# Tuning a helical minibinder against the Asaia UPF0102 protein

The site on UPF0102 protein C0V97_07250 from Asaia poses a problem of mixed chemistry. Hydrophobic side chains lie among acids, amides and exposed backbone, spread over helix, strand and loop. A binder has to cover the greasy patches while compensating any polar groups that it takes away from water.

Target sequence: MRGSAAHMAGKEAESHACALIAQHGFSIMARRCRTPLGEIDVVAASPTTLIFVEVKQRRSLTEAAFALAAAQQRRVLQAADYLIQTRPEWHREAVRIDLIMRDEWGKLEWREDILRAF

Starting binder, 91 residues: DRRVRRSIRRIARRLAARGFSPALIRALARELRRFARRARRRRDPRIRLYFYRIIYRILKRRAGDRYLRYFRLFLRYFRRFRRDNGFDYRR

The predicted pose of the binder on its target:
């Protein structure tokens, strides 16, 4: 349970992402939300939208297009499904899986709806 | 296919017993049939997320202030439906 320098940098990126999410009118529902099917970095909701957010630290934002490998995508989707079923009061008319990336300069990029099937 | 249709009729009866209107039940049954067709063609968890959004919108529009209670109840029946028909994507 003891953090390393990389672990502490990851916590800083997550805290920074949560602040940005809150600035955009979302309430943080959970951080590092563990489920039997995987972990979601941040779960947040506005009056209209439920988001499941993955947070990544990157050297540059040009890597963003490739954000999640197929196995990671499946795990995130399964965890989100679990949370919808176990916390249906979190559901909203729109549901998204988003990615927030932080580069080496501390700049955040927010990519909405990165796993949309339809 | 026959198993899916039987499961949907069972859900429809349970929803009726819980006070869902016939029109609402027909709409939900239609979406269950659409889900089953899509899920049979491929194992993609995004199909479930899309389905939840549709069901939520139907209930919010048609179930009045009871929509969250109805959503919670429907999701319980849907979980059994998926298990009984092999649409569960867990290991």

All structures and outcomes here are computational predictions, untested by experiment. Each mutant is built on the best design so far, called the parent, and every change is in the binder.

## 1. K60H+R90M

K60H+R90M is predicted to be a large loss for binding. In the parent, Lys60 of helix 3 grazes target Glu93, and Arg90 in the tail rests against target Leu37. The mutant cannot be placed reliably on the target, and the damage cannot be assigned to either change alone. Both are dropped.

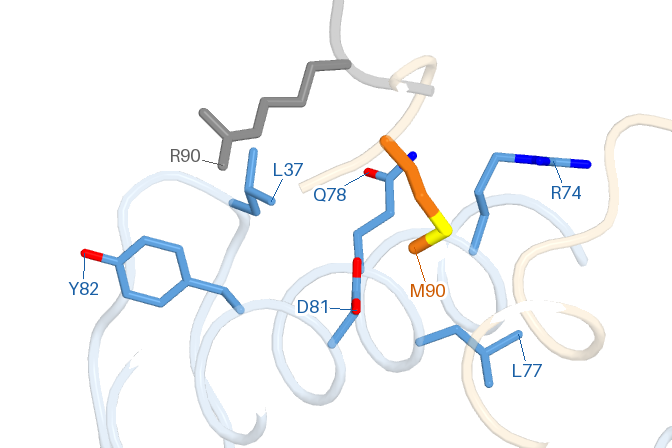
R90M laid onto the parent's pose near target Leu37, Gln78 and Tyr82, with the old side chain gray, the new one orange and target residues blue. The close-ups each come from a single predicted structure, whose polar contacts are dashed; the text goes by what most predictions agree on, which may be fewer bonds.

## 2. F71L

F71L is expected to be strongly detrimental to binding relative to the parent. Phe71, on binder helix 4, lies against target Pro88 and His91, while the leucine version has no dependable bound structure. A smaller, branched side chain may be unable to cover these two rings as a flat aromatic face does. Phe71 stays.

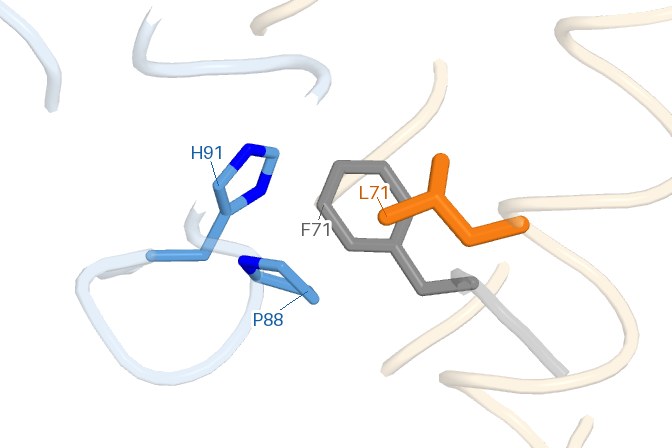
F71L beside target Pro88 and His91.

## 3. Y52F

Following Y52F, the target is predicted to be bound far more weakly than by the parent. Tyr52, on binder helix 3, hydrogen-bonds to target Asp81 and presses against both Asp81 and Ile84. Phenylalanine lacks only the hydroxyl, which suggests that this polar tip matters, although the mutant's own contacts are uncertain. Tyrosine is retained.

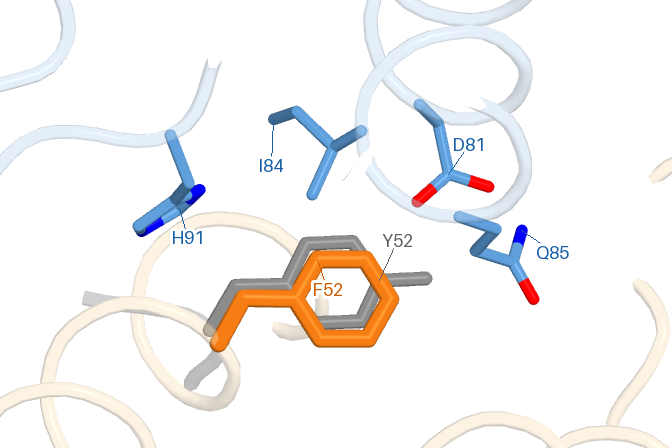
Y52F among target Asp81, Ile84, Gln85 and His91.

## 4. F71H

For F71H, the prediction is greatly weakened binding. No convincing arrangement replaces the parent's packing against target Pro88 and His91. Histidine is flat but smaller and more polar than phenylalanine, so together with the leucine result this points to a need for a large hydrophobic ring. The parent stands.

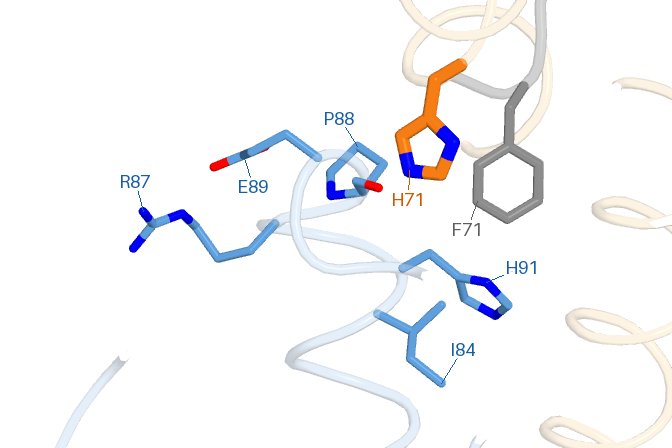
F71H laid onto the parent's pose near target Ile84, Pro88 and His91.

## 5. L68F

L68F is a large computed loss for binding. Leu68, on binder helix 4, leans on target Glu89. The mutant's position on the target is unresolved, so the contacts do not explain the loss. Leucine remains.

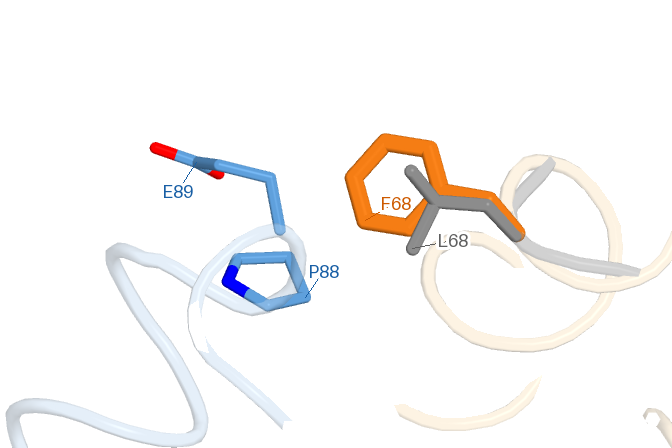
L68F laid onto the parent's pose beside target Pro88 and Glu89.

## 6. R53Q+R90G

R53Q+R90G is expected to be beneficial for binding relative to the parent. On binder helix 3, Arg53 hydrogen-bonds to the backbone of target Val95, whereas Gln53 nestles against that residue. In the tail, Gly90 gives up arginine's contact with target Leu37 and only brushes target Gln78. Binder Ile47 also leaves target Phe118.

Shedding two long, charged side chains from a very cationic binder may lower the cost of docking, but neither change is tested alone. Both are carried forward.

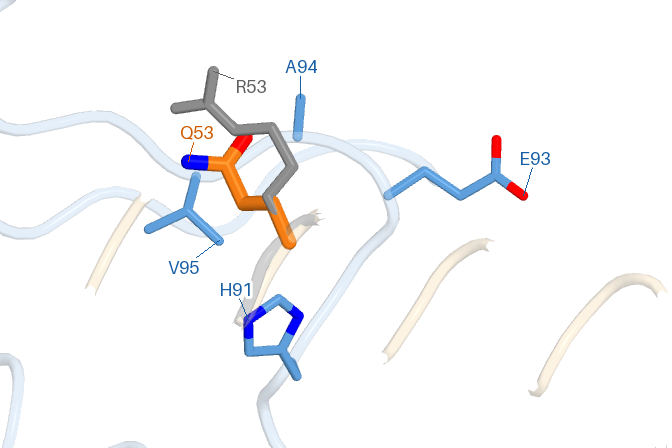
R53Q next to target Glu93, Ala94 and Val95.

## 7. R48V

Following R48V, the target is predicted to be bound better than by the parent. Arg48, on binder helix 3, lies against target Asp81 and forms a salt bridge with it, while valine hardly reaches it. Binder Arg82 takes over the bridge, giving up its hydrogen bond to target Gln85, which binder Tyr52 now contacts. Binder Gln53 loses its packing against target Val95.

The shorter side chain plausibly lets its neighbors fit better while the acid still has a partner. This mutant becomes the parent.

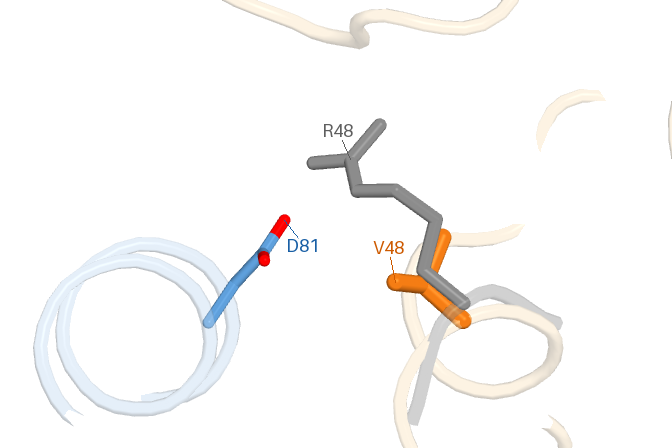
R48V facing target Asp81.

## 8. Y56F+R91Q

For Y56F+R91Q, predicted binding is essentially unchanged. On binder helix 3, Phe56 loses tyrosine's hydrogen bond to the backbone of target His91 but still covers target His91, Arg92 and Glu93. At the binder's end, Gln91 makes fuller contact with target Leu37 than arginine does and hydrogen-bonds to target Asp81.

Binder Leu49 and Lys60 also gain contacts with target Ile97 and Glu93, respectively. The effects may be small or may cancel, and neither change is kept.

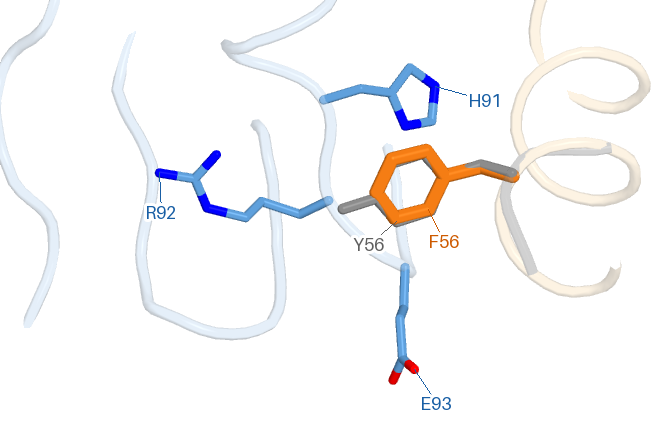
Y56F against target His91, Arg92 and Glu93.

## 9. P45D

P45D is modelled as binding-neutral. At this position in binder helix 3, aspartate touches target Leu77 just as proline does. Binder Leu49 gains target Ile97, but binder Arg46 loses a hydrogen bond to the backbone of target Leu115, and binder Tyr52 loses its packing with target Gln85. The exchange appears even, and the parent is retained.

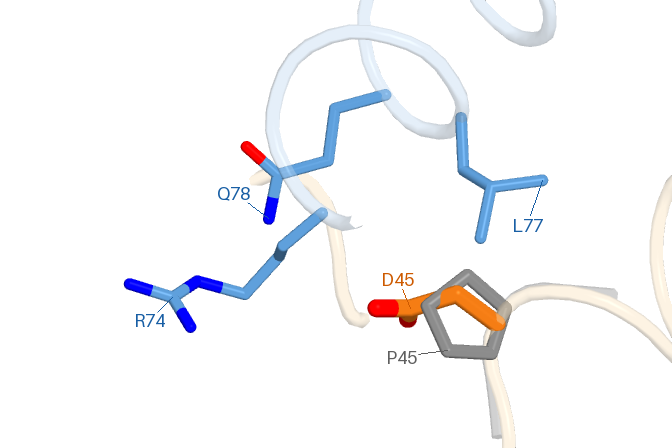
P45D near target Arg74, Leu77 and Gln78.

## 10. R91S

R91S is expected to be neutral for binding relative to the parent. The binder's terminal Arg91 only skims target Leu37, and serine makes no lasting contact, so there is probably little to lose. Binder Leu49 again reaches target Ile97 without evident benefit. The change is set aside.

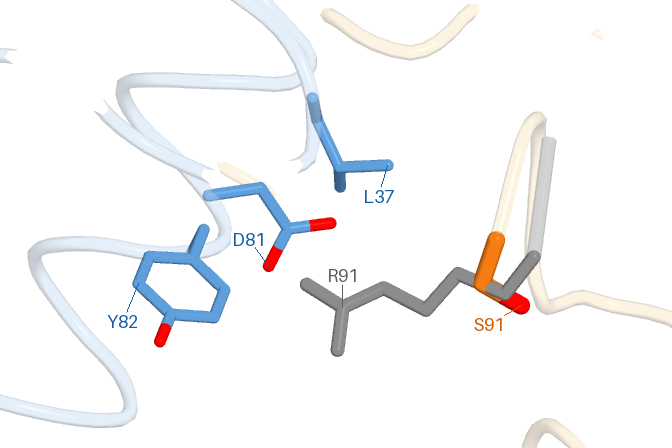
R91S with target Leu37, Asp81 and Tyr82.

## 11. L49P+L75M

Following L49P+L75M, the target is predicted to be bound far worse than by the parent. Binder Leu49 sits against target Leu77 and Ala80, and Leu75 of binder helix 4 meets target Gln85. No trustworthy complex emerges for the mutant. Proline lacks a backbone NH and could distort helix 3, making it the likelier culprit, though methionine cannot be cleared. Both are discarded.

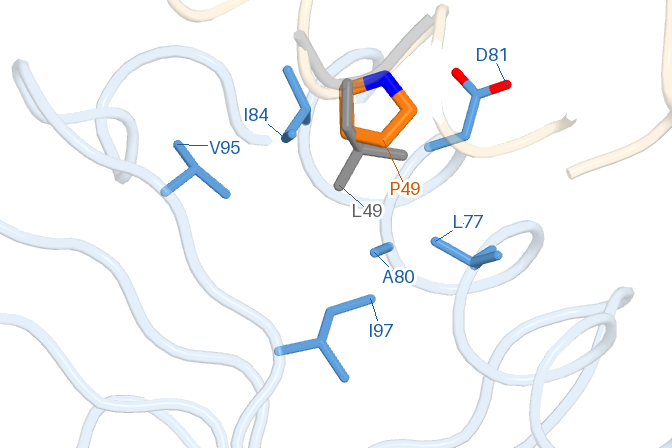
L49P laid onto the parent's pose near target Leu77, Ala80, Asp81 and Ile97.

## 12. R26A

For R26A, computed binding is about the same as the parent's. Neither arginine nor alanine at this position in binder helix 2 keeps in touch with the target, which probably explains the indifference. Arg26 stays.

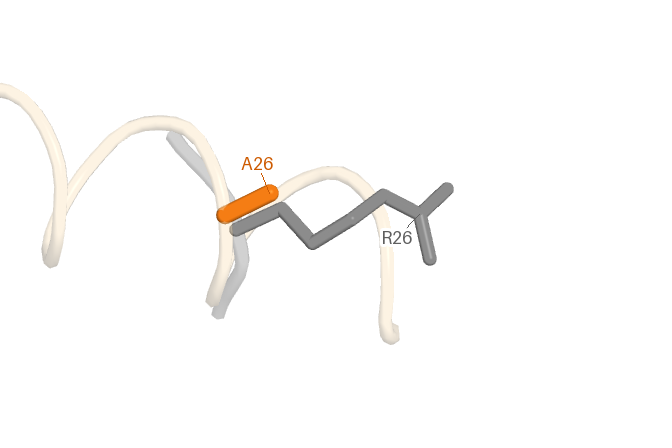
R26A, with no target residue close enough to be drawn.

## 13. P45L

P45L is a predicted gain for binding. Where the binder's proline meets only target Leu77, leucine spans Leu77, Gln78 and Asp81. Binder Arg46 moves its hydrogen bond from the backbone of target Leu115 to that of Arg116 and settles against that residue, while binder Arg42 bonds to the backbone of target Ala117.

Since aspartate is neutral here, the benefit probably comes from leucine's larger nonpolar surface more than from removing proline. This mutant becomes the parent.

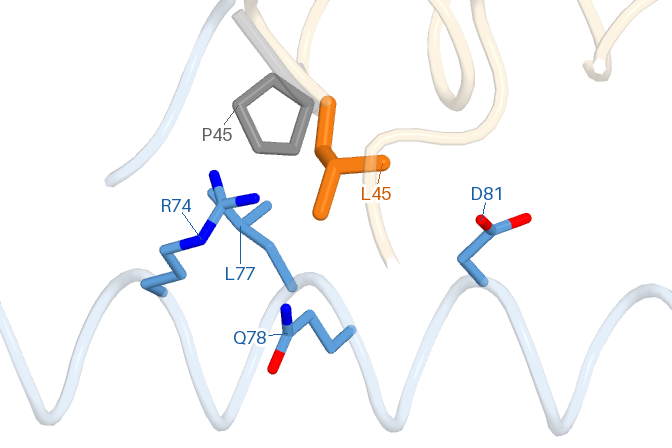
P45L alongside target Leu77, Gln78 and Asp81.

## 14. R79K

R79K is expected to be neutral for binding the target. On binder helix 4, lysine stays against target Gln85 but loses arginine's hydrogen bond to it. The backbone of binder Leu75 bonds to that glutamine instead, which may compensate. The change is not adopted.

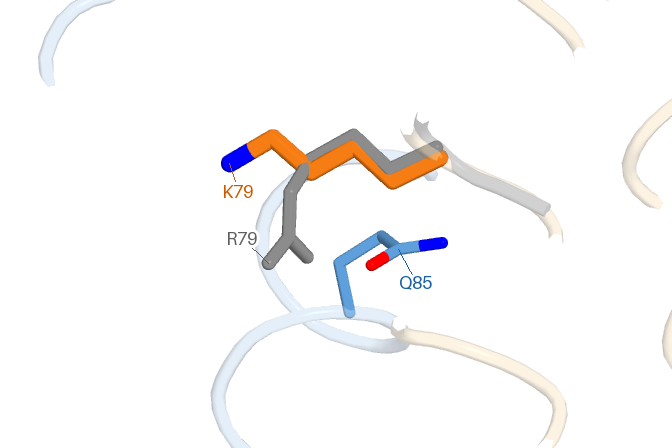
R79K beside target Gln85.

## 15. Y56F

Following Y56F alone, the target is predicted to be bound about as well as by the parent. The ring still covers target His91, Arg92 and Glu93 without its hydrogen bond to the His91 backbone, so this hydroxyl seems dispensable. Binder Leu49 trades target Ala80 for Ile97, and binder Tyr52 and Lys60 pick up target His91 and Glu93, respectively. The parent keeps Tyr56.

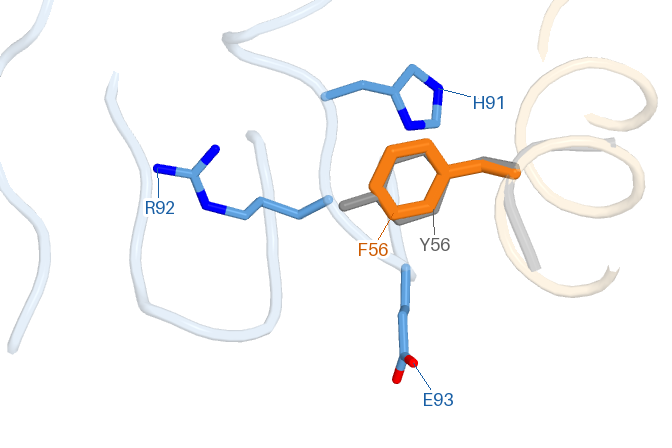
Y56F with target His91, Arg92 and Glu93.

## 16. L68Y

For L68Y, the prediction is roughly unchanged binding. Tyrosine extends leucine's contact with target Glu89 to Pro88 and hydrogen-bonds to the Glu89 backbone. Binder Tyr52 gains target His91, but binder Arg72 loses its salt bridge to Glu89, perhaps offsetting these additions.

The hydroxyl might explain why tyrosine is tolerated where phenylalanine is not, although the two mutants have different parents. Leu68 stays.

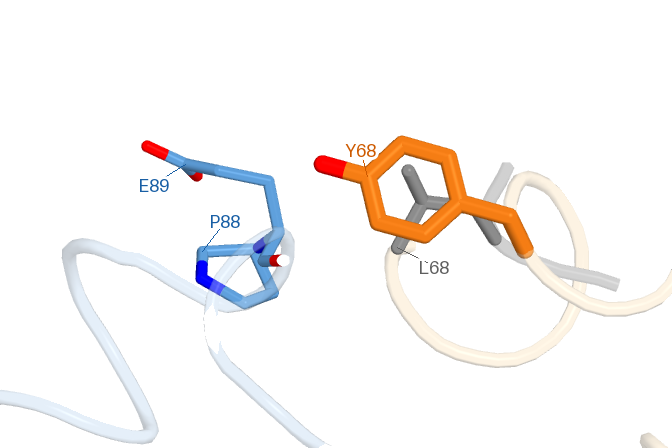
L68Y next to target Pro88 and Glu89.

## 17. Y52W

Y52W is a computed loss for binding. Tryptophan keeps the hydrogen bond to target Asp81 and the contacts with Ile84 and Gln85, and its backbone bonds to target His91. However, it loses tyrosine's packing against Asp81 and hydrogen bond to Gln85.

Binder Tyr56 and Arg79 also lose their hydrogen bonds to the target, and binder Leu49 shifts from target Asp81 to Leu77 and Ile97. The bulkier ring seems to unsettle a closely fitted polar network, and it is rejected.

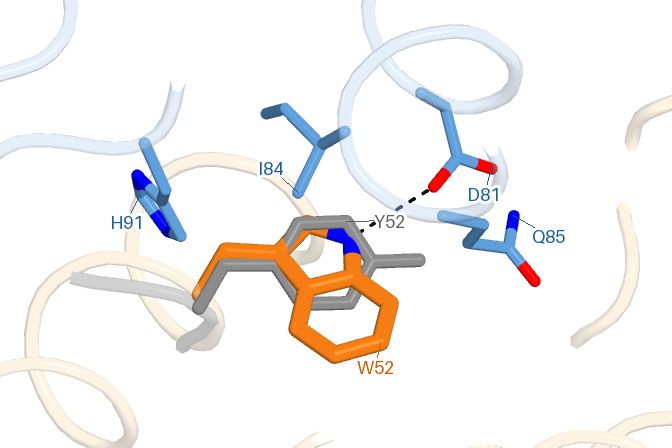
Y52W among target Asp81, Ile84, Gln85 and His91.

## 18. Q53K

Q53K is expected to be neutral for binding relative to the parent. In this parent, Gln53 lies along target Ala94 and Val95 and hydrogen-bonds to the Val95 backbone. Lysine makes only glancing contact with target His91 and Glu93, while binder Leu49 and Arg57 lose packing with target Ala80 and Glu93, respectively. The contacts do not explain why this costs so little. Gln53 remains.

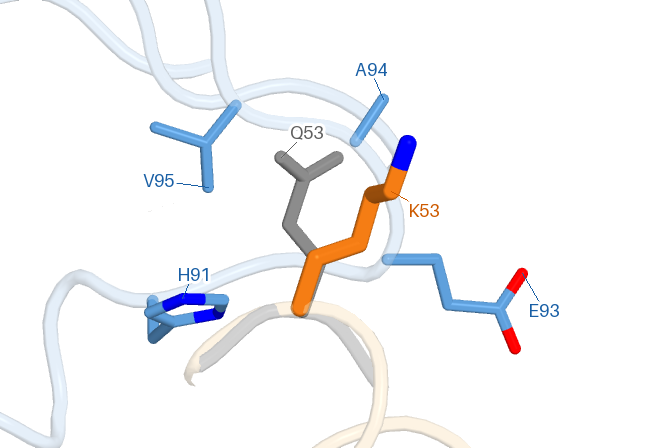
Q53K near target His91, Glu93, Ala94 and Val95.

## 19. Y56Q

Following Y56Q, the target is predicted to be bound worse than by the parent. Glutamine hydrogen-bonds to the backbone of target Arg92 instead of His91, and of the loop surface that tyrosine covers, it keeps only Glu93. Binder Lys60 gains a salt bridge to that glutamate, but binder Arg46 loses its bond to the backbone of target Arg116, and binder Leu49 leaves target Ala80 and Asp81 for Ile97.

Because phenylalanine is tolerated here, the missing ring is the likely cause. The change is dropped.

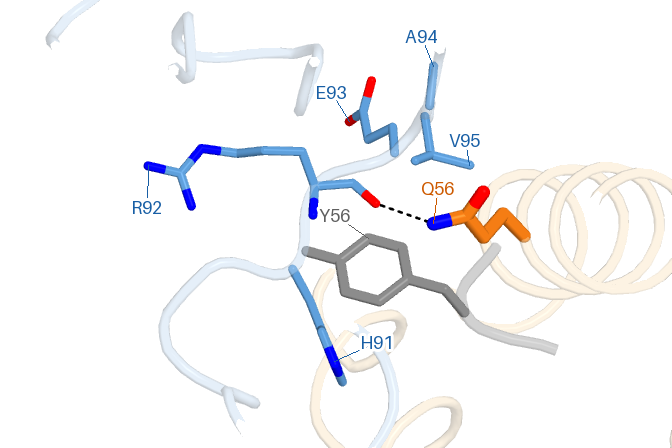
Y56Q beside target His91, Arg92 and Glu93.

## The resulting design

The best design is mutant 13, which carries P45L+R48V+R53Q+R90G. It is predicted to bind far better than the starting binder, and its interface is modelled with confidence.

Final sequence: DRRVRRSIRRIARRLAARGFSPALIRALARELRRFARRARRRRDLRIVLYFYQIIYRILKRRAGDRYLRYFRLFLRYFRRFRRDNGFDYGR

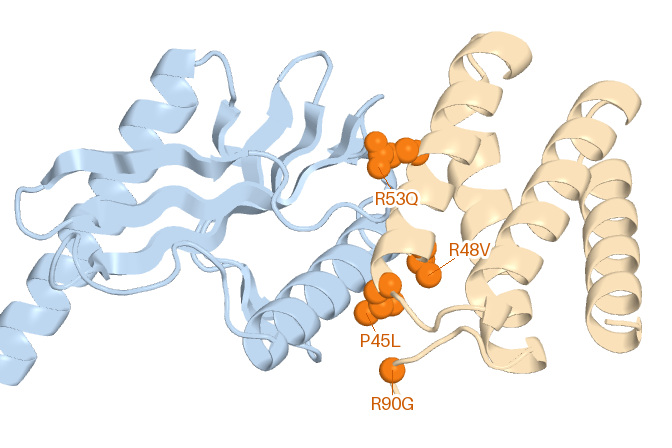
The whole final complex, with the target pale blue, the binder pale orange and the side chains that differ from the start as orange spheres.

## What this target wants from a binder

The predictions favor an interface carried by binder helices 3 and 4 and anchored by aromatic side chains. Binder position 52 prefers tyrosine, whose ring meets target Ile84 and whose hydroxyl serves target Asp81 and Gln85. Position 71 prefers phenylalanine against target Pro88 and His91. Position 56 needs a ring over the target loop from His91 to Glu93, with the hydroxyl optional.

Along the target helix from Leu77 to Asp81, the predictions favor leucine at binder position 45 and valine at 48, with Leu49 left in place and Arg82 supplying the salt bridge. Binder Gln53 and Gly90 are favored as a pair. There is latitude at binder positions 26 and 91, and lysine is tolerated at 53 and 79, as is tyrosine at 68.

The predictions argue against phenylalanine or tryptophan at binder position 52, leucine or histidine at 71, glutamine at 56 and, at least in the starting binder, phenylalanine at 68. They also disfavor the pairs K60H+R90M and L49P+L75M. A new hydrogen bond or salt bridge does not by itself promise better predicted binding, so each is best weighed against what its neighbors give up.